# Gripping the surface loops of a peroxiredoxin

How does a small helical protein hold on to a site made mostly of loops? On our target, a thioredoxin-dependent peroxiredoxin, greasy leucines and a proline lie among charged side chains and exposed backbone. A binder has to cover the nonpolar patches without stranding the polar groups beside them.

Here is the target: MSIGKGEIAPDFEHPDQDGTPRRLSELVADGPVVLFFYPGAMTKGCTAEACHFRDLAAEYRGAGVQRVGISRDPVAKQKEFAETYGFDYPLLSDPESTTIAAYGVKRKLALGPLTTKRMTFVIGADRTVLEVIHSEMDMHQHAAQALHVAKTAGDRQ

And here is the starting design, an 86-residue minibinder: DEYRRDLRIFLDFLDGLDPEDKEYLQFIRAQIVEASEEFEEYEPETRRLLFQVRRSMRELVRADSAAERRRIIERMRRLTERLLRR

In silico complex, binder last:
Amino acid sequence: MSIGKGEIAPDFEHPDQDGTPRRLSELVADGPVVLFFYPGAMTKGCTAEACHFRDLAAEYRGAGVQRVGISRDPVAKQKEFAETYGFDYPLLSDPESTTIAAYGVKRKLALGPLTTKRMTFVIGADRTVLEVIHSEMDMHQHAAQALHVAKTAGDRQ
Amino acid sequence: DEYRRDLRIFLDFLDGLDPEDKEYLQFIRAQIVEASEEFEEYEPETRRLLFQVRRSMRELVRADSAAERRRIIERMRRLTERLLRR
């Protein structure tokens, strides 16, 4: 069972595709973070999802909302993924599944790198979870719904 | 129906798998071996098919040519489709 809305998102530090360490507690100081977990880099569904986050770059920047992807893929594969499709946001590498486990996003039937559910967390100030999106088959739900929630929460604050 | 969803995601994974990226194939094999402990929880025919997928991944890593790797990936797709029909 994953962590839920209203809970505190576990902190973590993982390298992005360039080897740069990214810590959640530091990221949220700059604005809301949309953290999306994906099963595996360079796969069709994950590519569609990550490209949708890329295509909404102007909207995310205009709202002050950060995009962060995370999977078990090693740093080198995340770099290949980002370069191939021109991703302008961090893709984090969690090969030991520590953050995947802490967020409760492990898959029931794990076949290789697919131990990770396709889930997105909208994370606000002090790492409070504002929304949880679980959609395995609608690749466009994640970026669109997360942006809407992050903008709506900011408007009320 | 989480089981069926996971199988469809695996099919998508196989469709995107680069048969020439040998280092990534080895990384993936290690992950399937790690995960296969949970295969014992399934009924015998499902378990048998899941172990055939794991064996196919080992063969995929050992294969000498991209053509052979493509054939093994297609076999894995057919095994996954059989799992979906259960």
């Amino acid at each position: 069972m994953s962590i839920g809305k209203g809970e505190i998102a576990p902190d973590f530090e993982h390298p992005d595709q360039d080897g740069t360490p990214r810590r959640l507690s530091e990221l949220v100081a700059d604005g809301p973070v949309v953290l999306f977990f994906y099963p595996g880099a360079m796969t069709k569904g994950c590519t569609a999802e990550a490209c949708h986050f890329r295509d909404l770059a102007a909207e995310y920047r205009g709202a002050g909302v950060q995009r962060v992807g995370i999977s078990r893929d090693p740093v080198a594969k995340q770099k290949e993924f980002a370069e191939t499709y021109g991703f302008d946001y961090p893709l984090l590498s969690d090969p030991e599944s520590t953050t995947i486990a802490a967020y409760g996003v492990k898959r029931k039937l794990a076949l290789g790198p697919l131990t990770t559910k396709r889930m997105t967390f909208v994370i606000g100030a002090d790492r409070t979870v504002l929304e949880v999106i679980h959609s395995e088959m609608d690749m466009h739900q994640h970026a669109a719904q997360a942006l809407h929630v992050a903008k709506t929460a900011g408007d009320r604050q | 129906d989480e089981y069926r969803r996971d199988l469809r995601i695996f099919l998508d994974f196989l469709d995107g798998l680069d048969p020439e990226d040998k280092e990534y194939l080895q990384f993936i094999r290690a992950q399937i071996v790690e995960a296969s402990e949970e295969f014992e929880e399934y009924e015998p025919e499902t378990r048998r098919l899941l172990f055939q997928v794991r064996r196919s991944m080992r063969e995929l890593v050992r294969a000498d040519s991209a053509a052979e790797r493509r054939r093994i990936i297609e076999r894995m797709r057919r095994l996954t489709e059989r799992l979906l029909r259960r």

The structures and outcomes we discuss are all computed, and none is measured.

The binder's first helix lies along the target loop from Arg107 to Leu114, while its second reaches toward the target's Arg72, Asp73 and Pro74. Each step makes one or two substitutions in the baseline, meaning the best design so far, and is compared with it.

## The rim near the target's Arg72

We begin with E34D, which leaves predicted binding about the same. The binder's Glu34, in a loop, forms a salt bridge with the target's Arg72, whereas the shorter aspartate finds no lasting partner. That bridge seems to add little, as is common for ion pairs near water. The baseline stands.

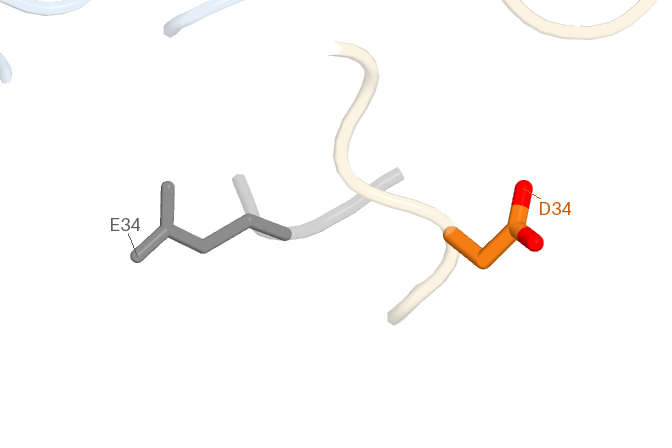
E34D, with the old binder laid onto the new pose; close-ups show old side chains in gray, new ones in orange and target residues in blue, though none is near enough to appear here. Only one of the repeated predictions is pictured each time, with dashes for its possible hydrogen bonds; the text goes by what most predictions agree on, which may be fewer bonds.

With E2H and F27I together, the binder is predicted to bind far more weakly. In the baseline, its Glu2 in helix 1 touches the target's Lys108 and pairs with Lys117, and its Phe27 in helix 2 rests on Asp73 and Pro74. The variant cannot be placed reliably on the target. Losing the charge or losing the ring could each matter, and we keep neither substitution.

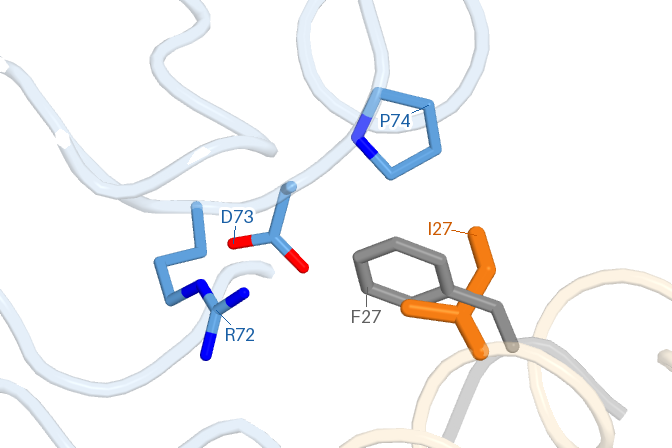
F27I near the target's Arg72, Asp73 and Pro74, with the variant laid onto the earlier pose.

## Helices 1 and 2 against the target's loops

Next, D6N with F13W makes no appreciable difference to predicted binding. The binder's Asp6, in helix 1, forms a salt bridge with the target's Arg107 and a hydrogen bond to the Leu109 backbone. Asparagine gives up both but hydrogen-bonds to Arg107, which may compensate. Further along the helix, Trp13 covers the target's Thr43, Pro113 and Leu114, just as phenylalanine does. The baseline is unchanged.

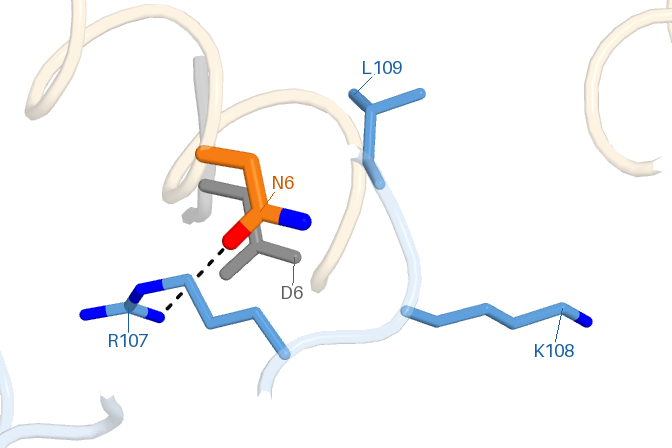
D6N beside the target's Arg107, Lys108 and Leu109.

Pair F13W with F27Y, and the design is predicted to bind more tightly. The binder's Trp13 stays on the target's Pro113 and Leu114 but leaves Thr43. Where Phe27 lies against Asp73 and Pro74, Tyr27 hydrogen-bonds to Asp73 and leans on Lys77. A ring with a hydroxyl plausibly suits this charged patch, although neither substitution is tested alone. The gain comes despite the binder losing its Asp21 salt bridge to Lys77 and its Gln31 hydrogen bond to Arg72. Both substitutions enter the baseline.

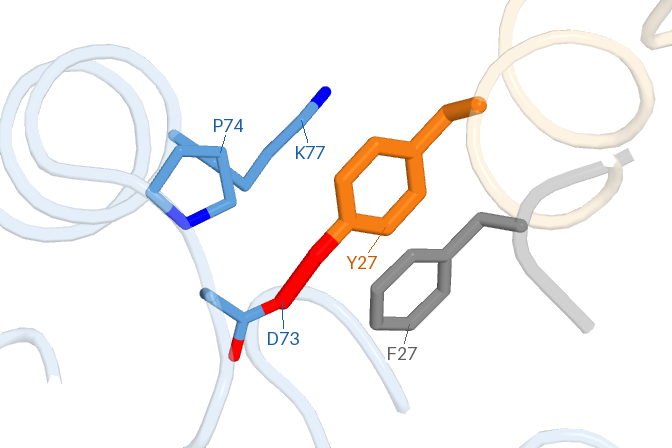
F27Y with the target's Asp73, Pro74 and Lys77, the old binder laid onto the new pose.

Under D6E, predicted binding holds steady. The longer acid keeps the salt bridge to the target's Arg107 and still touches Leu109, but loses the hydrogen bond to its backbone. That bond appears dispensable, at least while Arg107 has a partner. Asp6 stays.

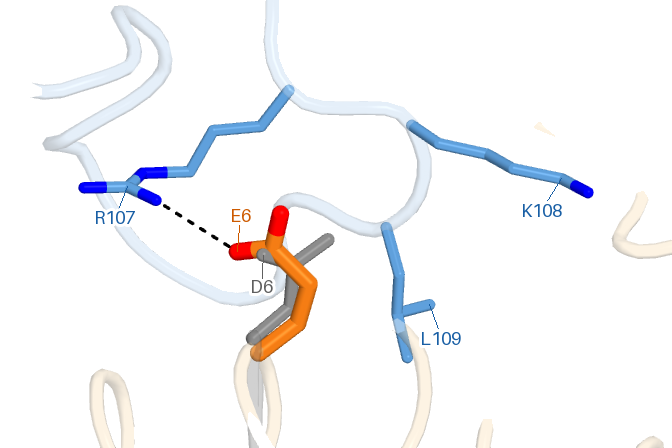
D6E alongside the target's Arg107, Lys108 and Leu109.

D6L, at the same position, is predicted to bind much more weakly. No convincing pose emerges, so we reason from the old contacts. Aspartate, asparagine and glutamate can all make a polar contact with the target's Arg107, and leucine cannot. The likely problem is a greasy group beside a charge that needs a partner. We discard it.

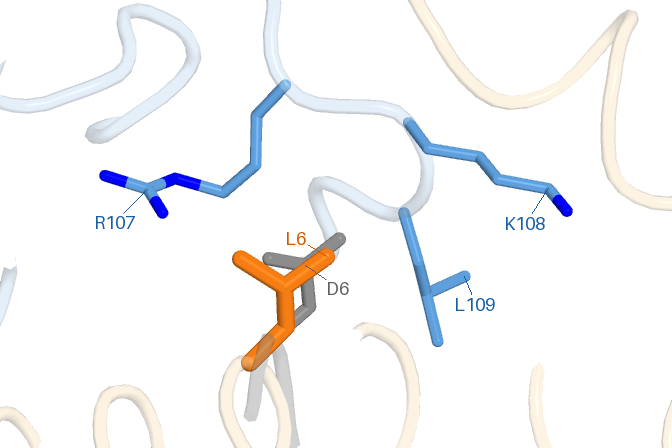
D6L by the target's Arg107, Lys108 and Leu109, with the variant laid onto the earlier pose.

## Helix 1 beside the target's Glu136 and Met137

Now take I9W, which is predicted to bind more weakly. The binder's Ile9 sits against the target's Arg107 and Glu136. Tryptophan keeps both, reaches Leu114 and hydrogen-bonds to Glu136, while the binder's Ile32 slips off Pro113. The added contacts do not explain the decline; perhaps the bulky ring disturbs how the binder sits. We leave it behind.

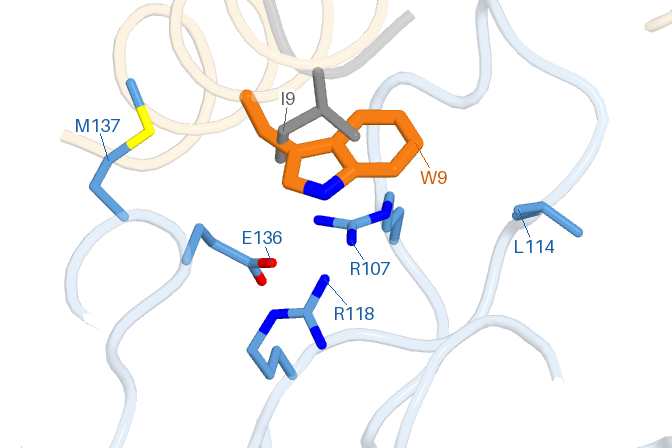
I9W among the target's Arg107, Leu114, Arg118, Glu136 and Met137.

The substitution I9V gives a design predicted to bind more tightly. Valine retains the contacts with the target's Arg107 and Glu136 and adds Met137. The binder's Asp12 also meets Met137, and its Val33 meets Thr115. Taken with the tryptophan result, this suggests that a small side chain lets the helix settle against the target. Val9 joins the baseline.

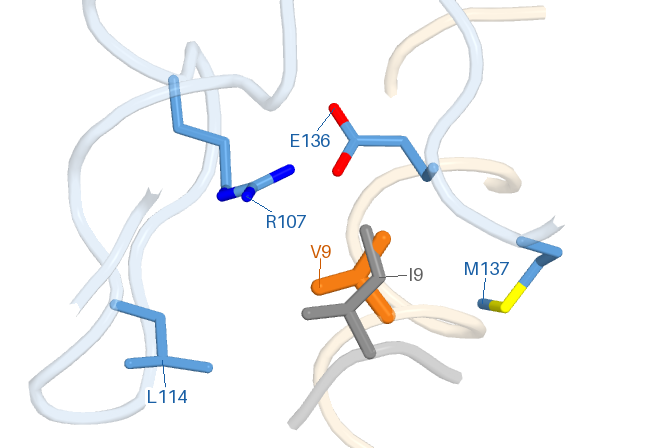
I9V among the target's Arg107, Leu114, Glu136 and Met137.

Combining D12L and Y24L yields a variant predicted to bind more weakly. The binder's Leu12 touches the target's Met137, as the aspartate does, so it gains no new partner. Leu24 loses the tyrosine's contact with the target's Thr43, and the binder's Gln31 replaces Ile32 against Pro113. Lost packing may be the cost, but we cannot separate the two substitutions, and both are dropped.

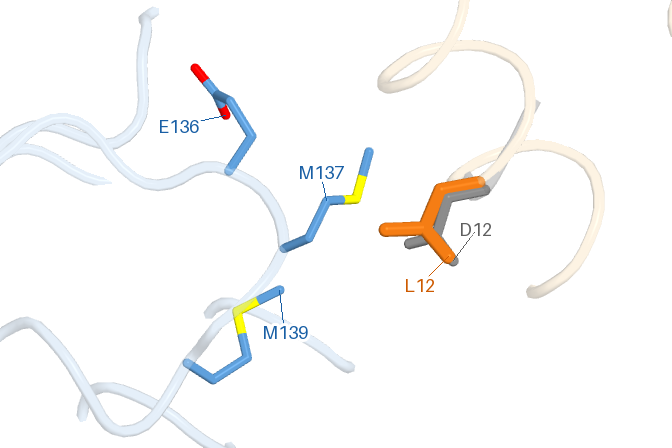
D12L near the target's Glu136, Met137 and Met139.

## Around the target's Leu111 and Pro113

For F10R, the prediction is essentially unchanged. The binder's Phe10, in helix 1, lies on the target's Leu111 and Gly112. Arginine still contacts Leu111 and donates hydrogen bonds to the backbone of Ala110 and Leu111. Its long stem and polar tip seem to make a fair trade for the ring. The baseline keeps Phe10.

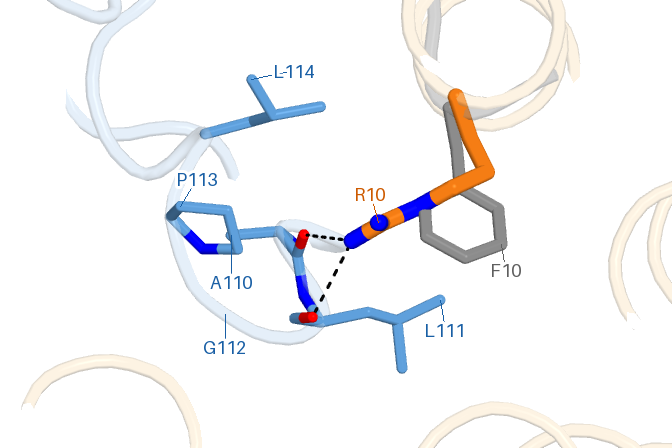
F10R along the target's Ala110, Leu111, Gly112, Pro113 and Leu114.

When F10Y comes with I32L, the binder is predicted to bind far more weakly. In the baseline, its Phe10 covers the target's Leu111 and Gly112, and its loop residue Ile32 covers Gly112 and Pro113. The variant has no trustworthy pose. Since arginine is tolerated at position 10, polarity alone is an unlikely cause, and shape at either position may matter. Neither is retained.

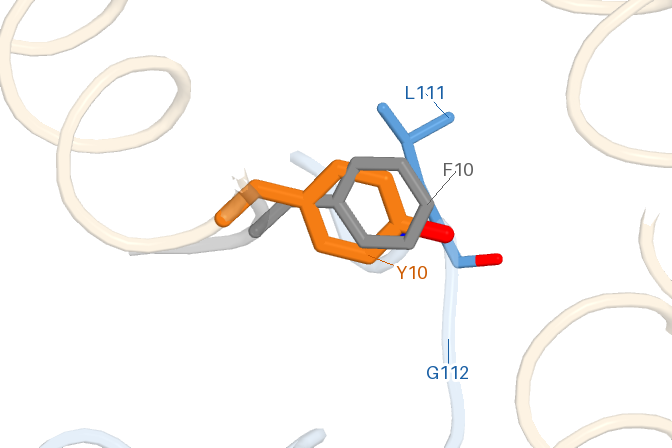
F10Y by the target's Leu111 and Gly112, with the variant laid onto the earlier pose.

## Helix 2 and the loops that follow it

The pair Y27M and Y42D is predicted to bind more weakly. Methionine keeps the contact with the target's Lys77 but loses the tyrosine's hydrogen bond to Asp73. The binder's Tyr42, in a loop, only grazes Lys108, and aspartate there makes no stable contact. The binder's Phe39 also leaves Leu111. New salt bridges, from its Glu34 to Arg72 and its Glu38 to Lys106, apparently fail to offset these losses. We keep the baseline.

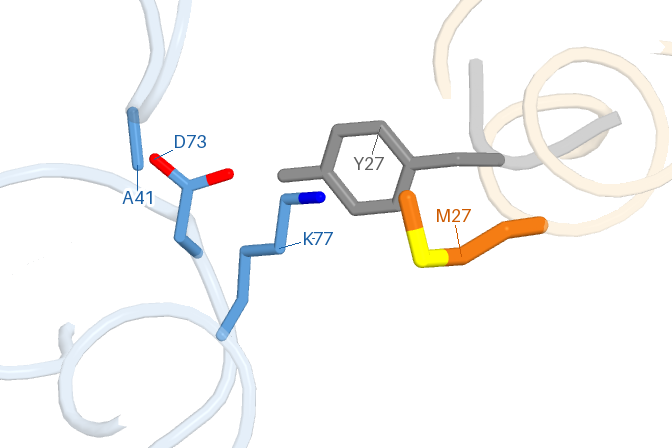
Y27M near the target's Ala41, Asp73 and Lys77.

With Q31N, the design is predicted to bind more tightly. The binder's Gln31, in helix 2, only brushes the target's Arg72 and Pro113, whereas the shorter asparagine settles against Pro113. A snugger fit may be the reason, though the contacts are an incomplete explanation: the binder also loses Asp6's hydrogen bond to the Lys108 backbone and Tyr24's contact with Thr43. Asn31 is carried forward.

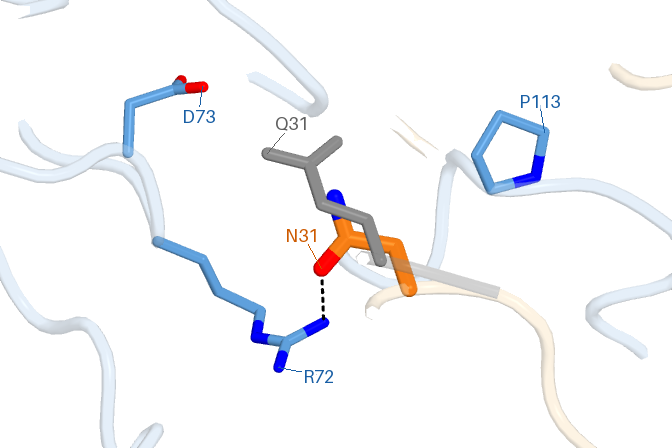
Q31N with the target's Arg72, Asp73 and Pro113.

D12P together with Y27E is predicted to bind much more weakly. The baseline has Asp12 against the target's Met137 and Tyr27 against Asp73 and Lys77, but the variant finds no dependable pose. Proline can disrupt helix 1, and glutamate would put a negative charge near Asp73. Either could be responsible, and both are set aside.

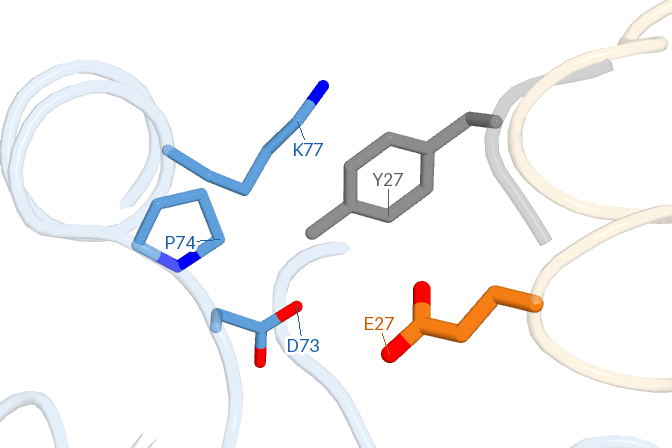
Y27E by the target's Asp73, Pro74 and Lys77, with the variant laid onto the earlier pose.

## The binder's flank along the target's Lys108 to Pro113

After E38N, predicted binding is about where it was. The binder's Glu38, in helix 3, hardly reaches the target's Lys108, and asparagine has no consistent partner. Nearby, the binder's Ser36 gains hydrogen bonds to the backbone of Lys108 and Ala110, with no evident net benefit. Glu38 remains.

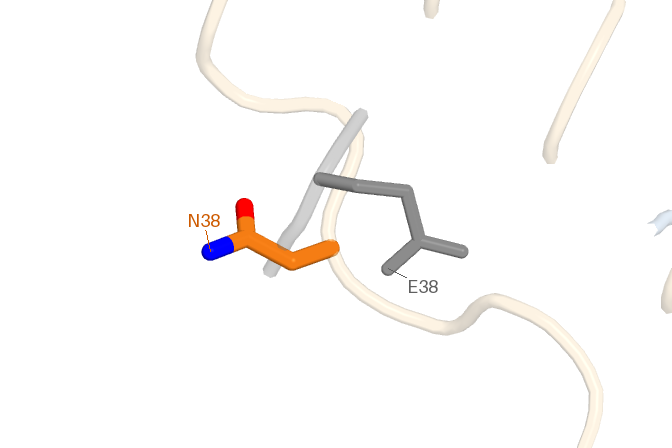
E38N, with the old binder laid onto the new pose and no target residue close enough to draw.

Putting R8L with I32L gives a variant predicted to bind far more weakly. In helix 1, Leu8 rests on the target's Met137, which arginine only skims. Leu32, however, loses the isoleucine's hold on Pro113, and the binder's Tyr27 leaves Lys77. Both variants containing I32L fare very poorly, which points toward isoleucine's branched shape, although that substitution is never made alone. The baseline stands.

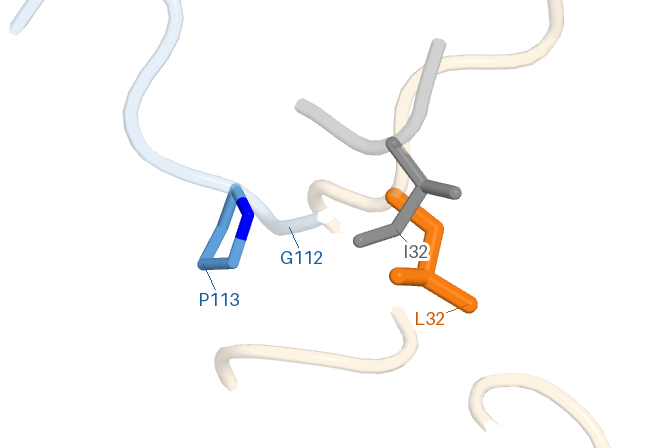
I32L next to the target's Gly112 and Pro113.

## The whole interface

The best design carries I9V, F13W, F27Y and Q31N. Its interface is modelled with confidence, and it is predicted to bind far more tightly than the starting design.

Here is its sequence: DEYRRDLRVFLDWLDGLDPEDKEYLQYIRANIVEASEEFEEYEPETRRLLFQVRRSMRELVRADSAAERRRIIERMRRLTERLLRR

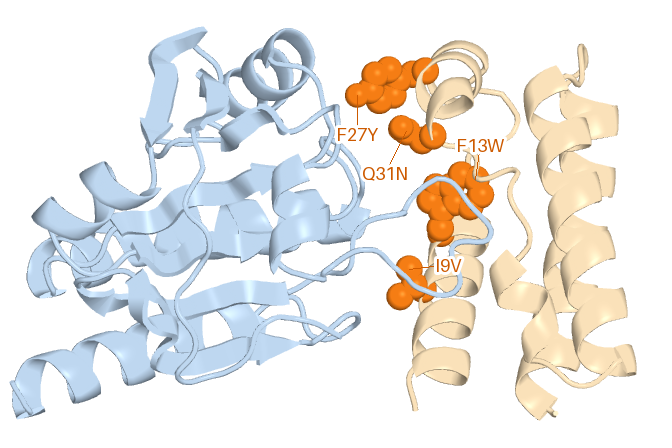
The final complex, with the target in pale blue, the binder in pale orange and side chains that differ from the start as orange spheres.

So what does this target want? The predictions favor mostly nonpolar cover for its loop from Leu109 to Leu114. The binder's Tyr3, Leu7, Phe39 and Leu50 surround Leu109, and its Phe10 lies on Leu111, where arginine also serves. Its Trp13, Ile28, Asn31 and Ile32 gather around Pro113, with the shorter amide preferred at position 31.

Beside that patch, the predictions favor an acid or amide at binder position 6 to partner the target's Arg107, and a small branched side chain at position 9. Tyrosine at position 27 appears to suit Asp73 and Lys77, though that evidence comes from paired substitutions. The acids at binder positions 34 and 38 seem to matter little.

They argue against leucine at position 6 and tryptophan at position 9 and, less certainly, against leucine at 32, proline within helix 1 and giving up the ring at 27. Extra salt bridges and hydrogen bonds do not by themselves improve predicted binding here; fit against the target's loop appears to matter more.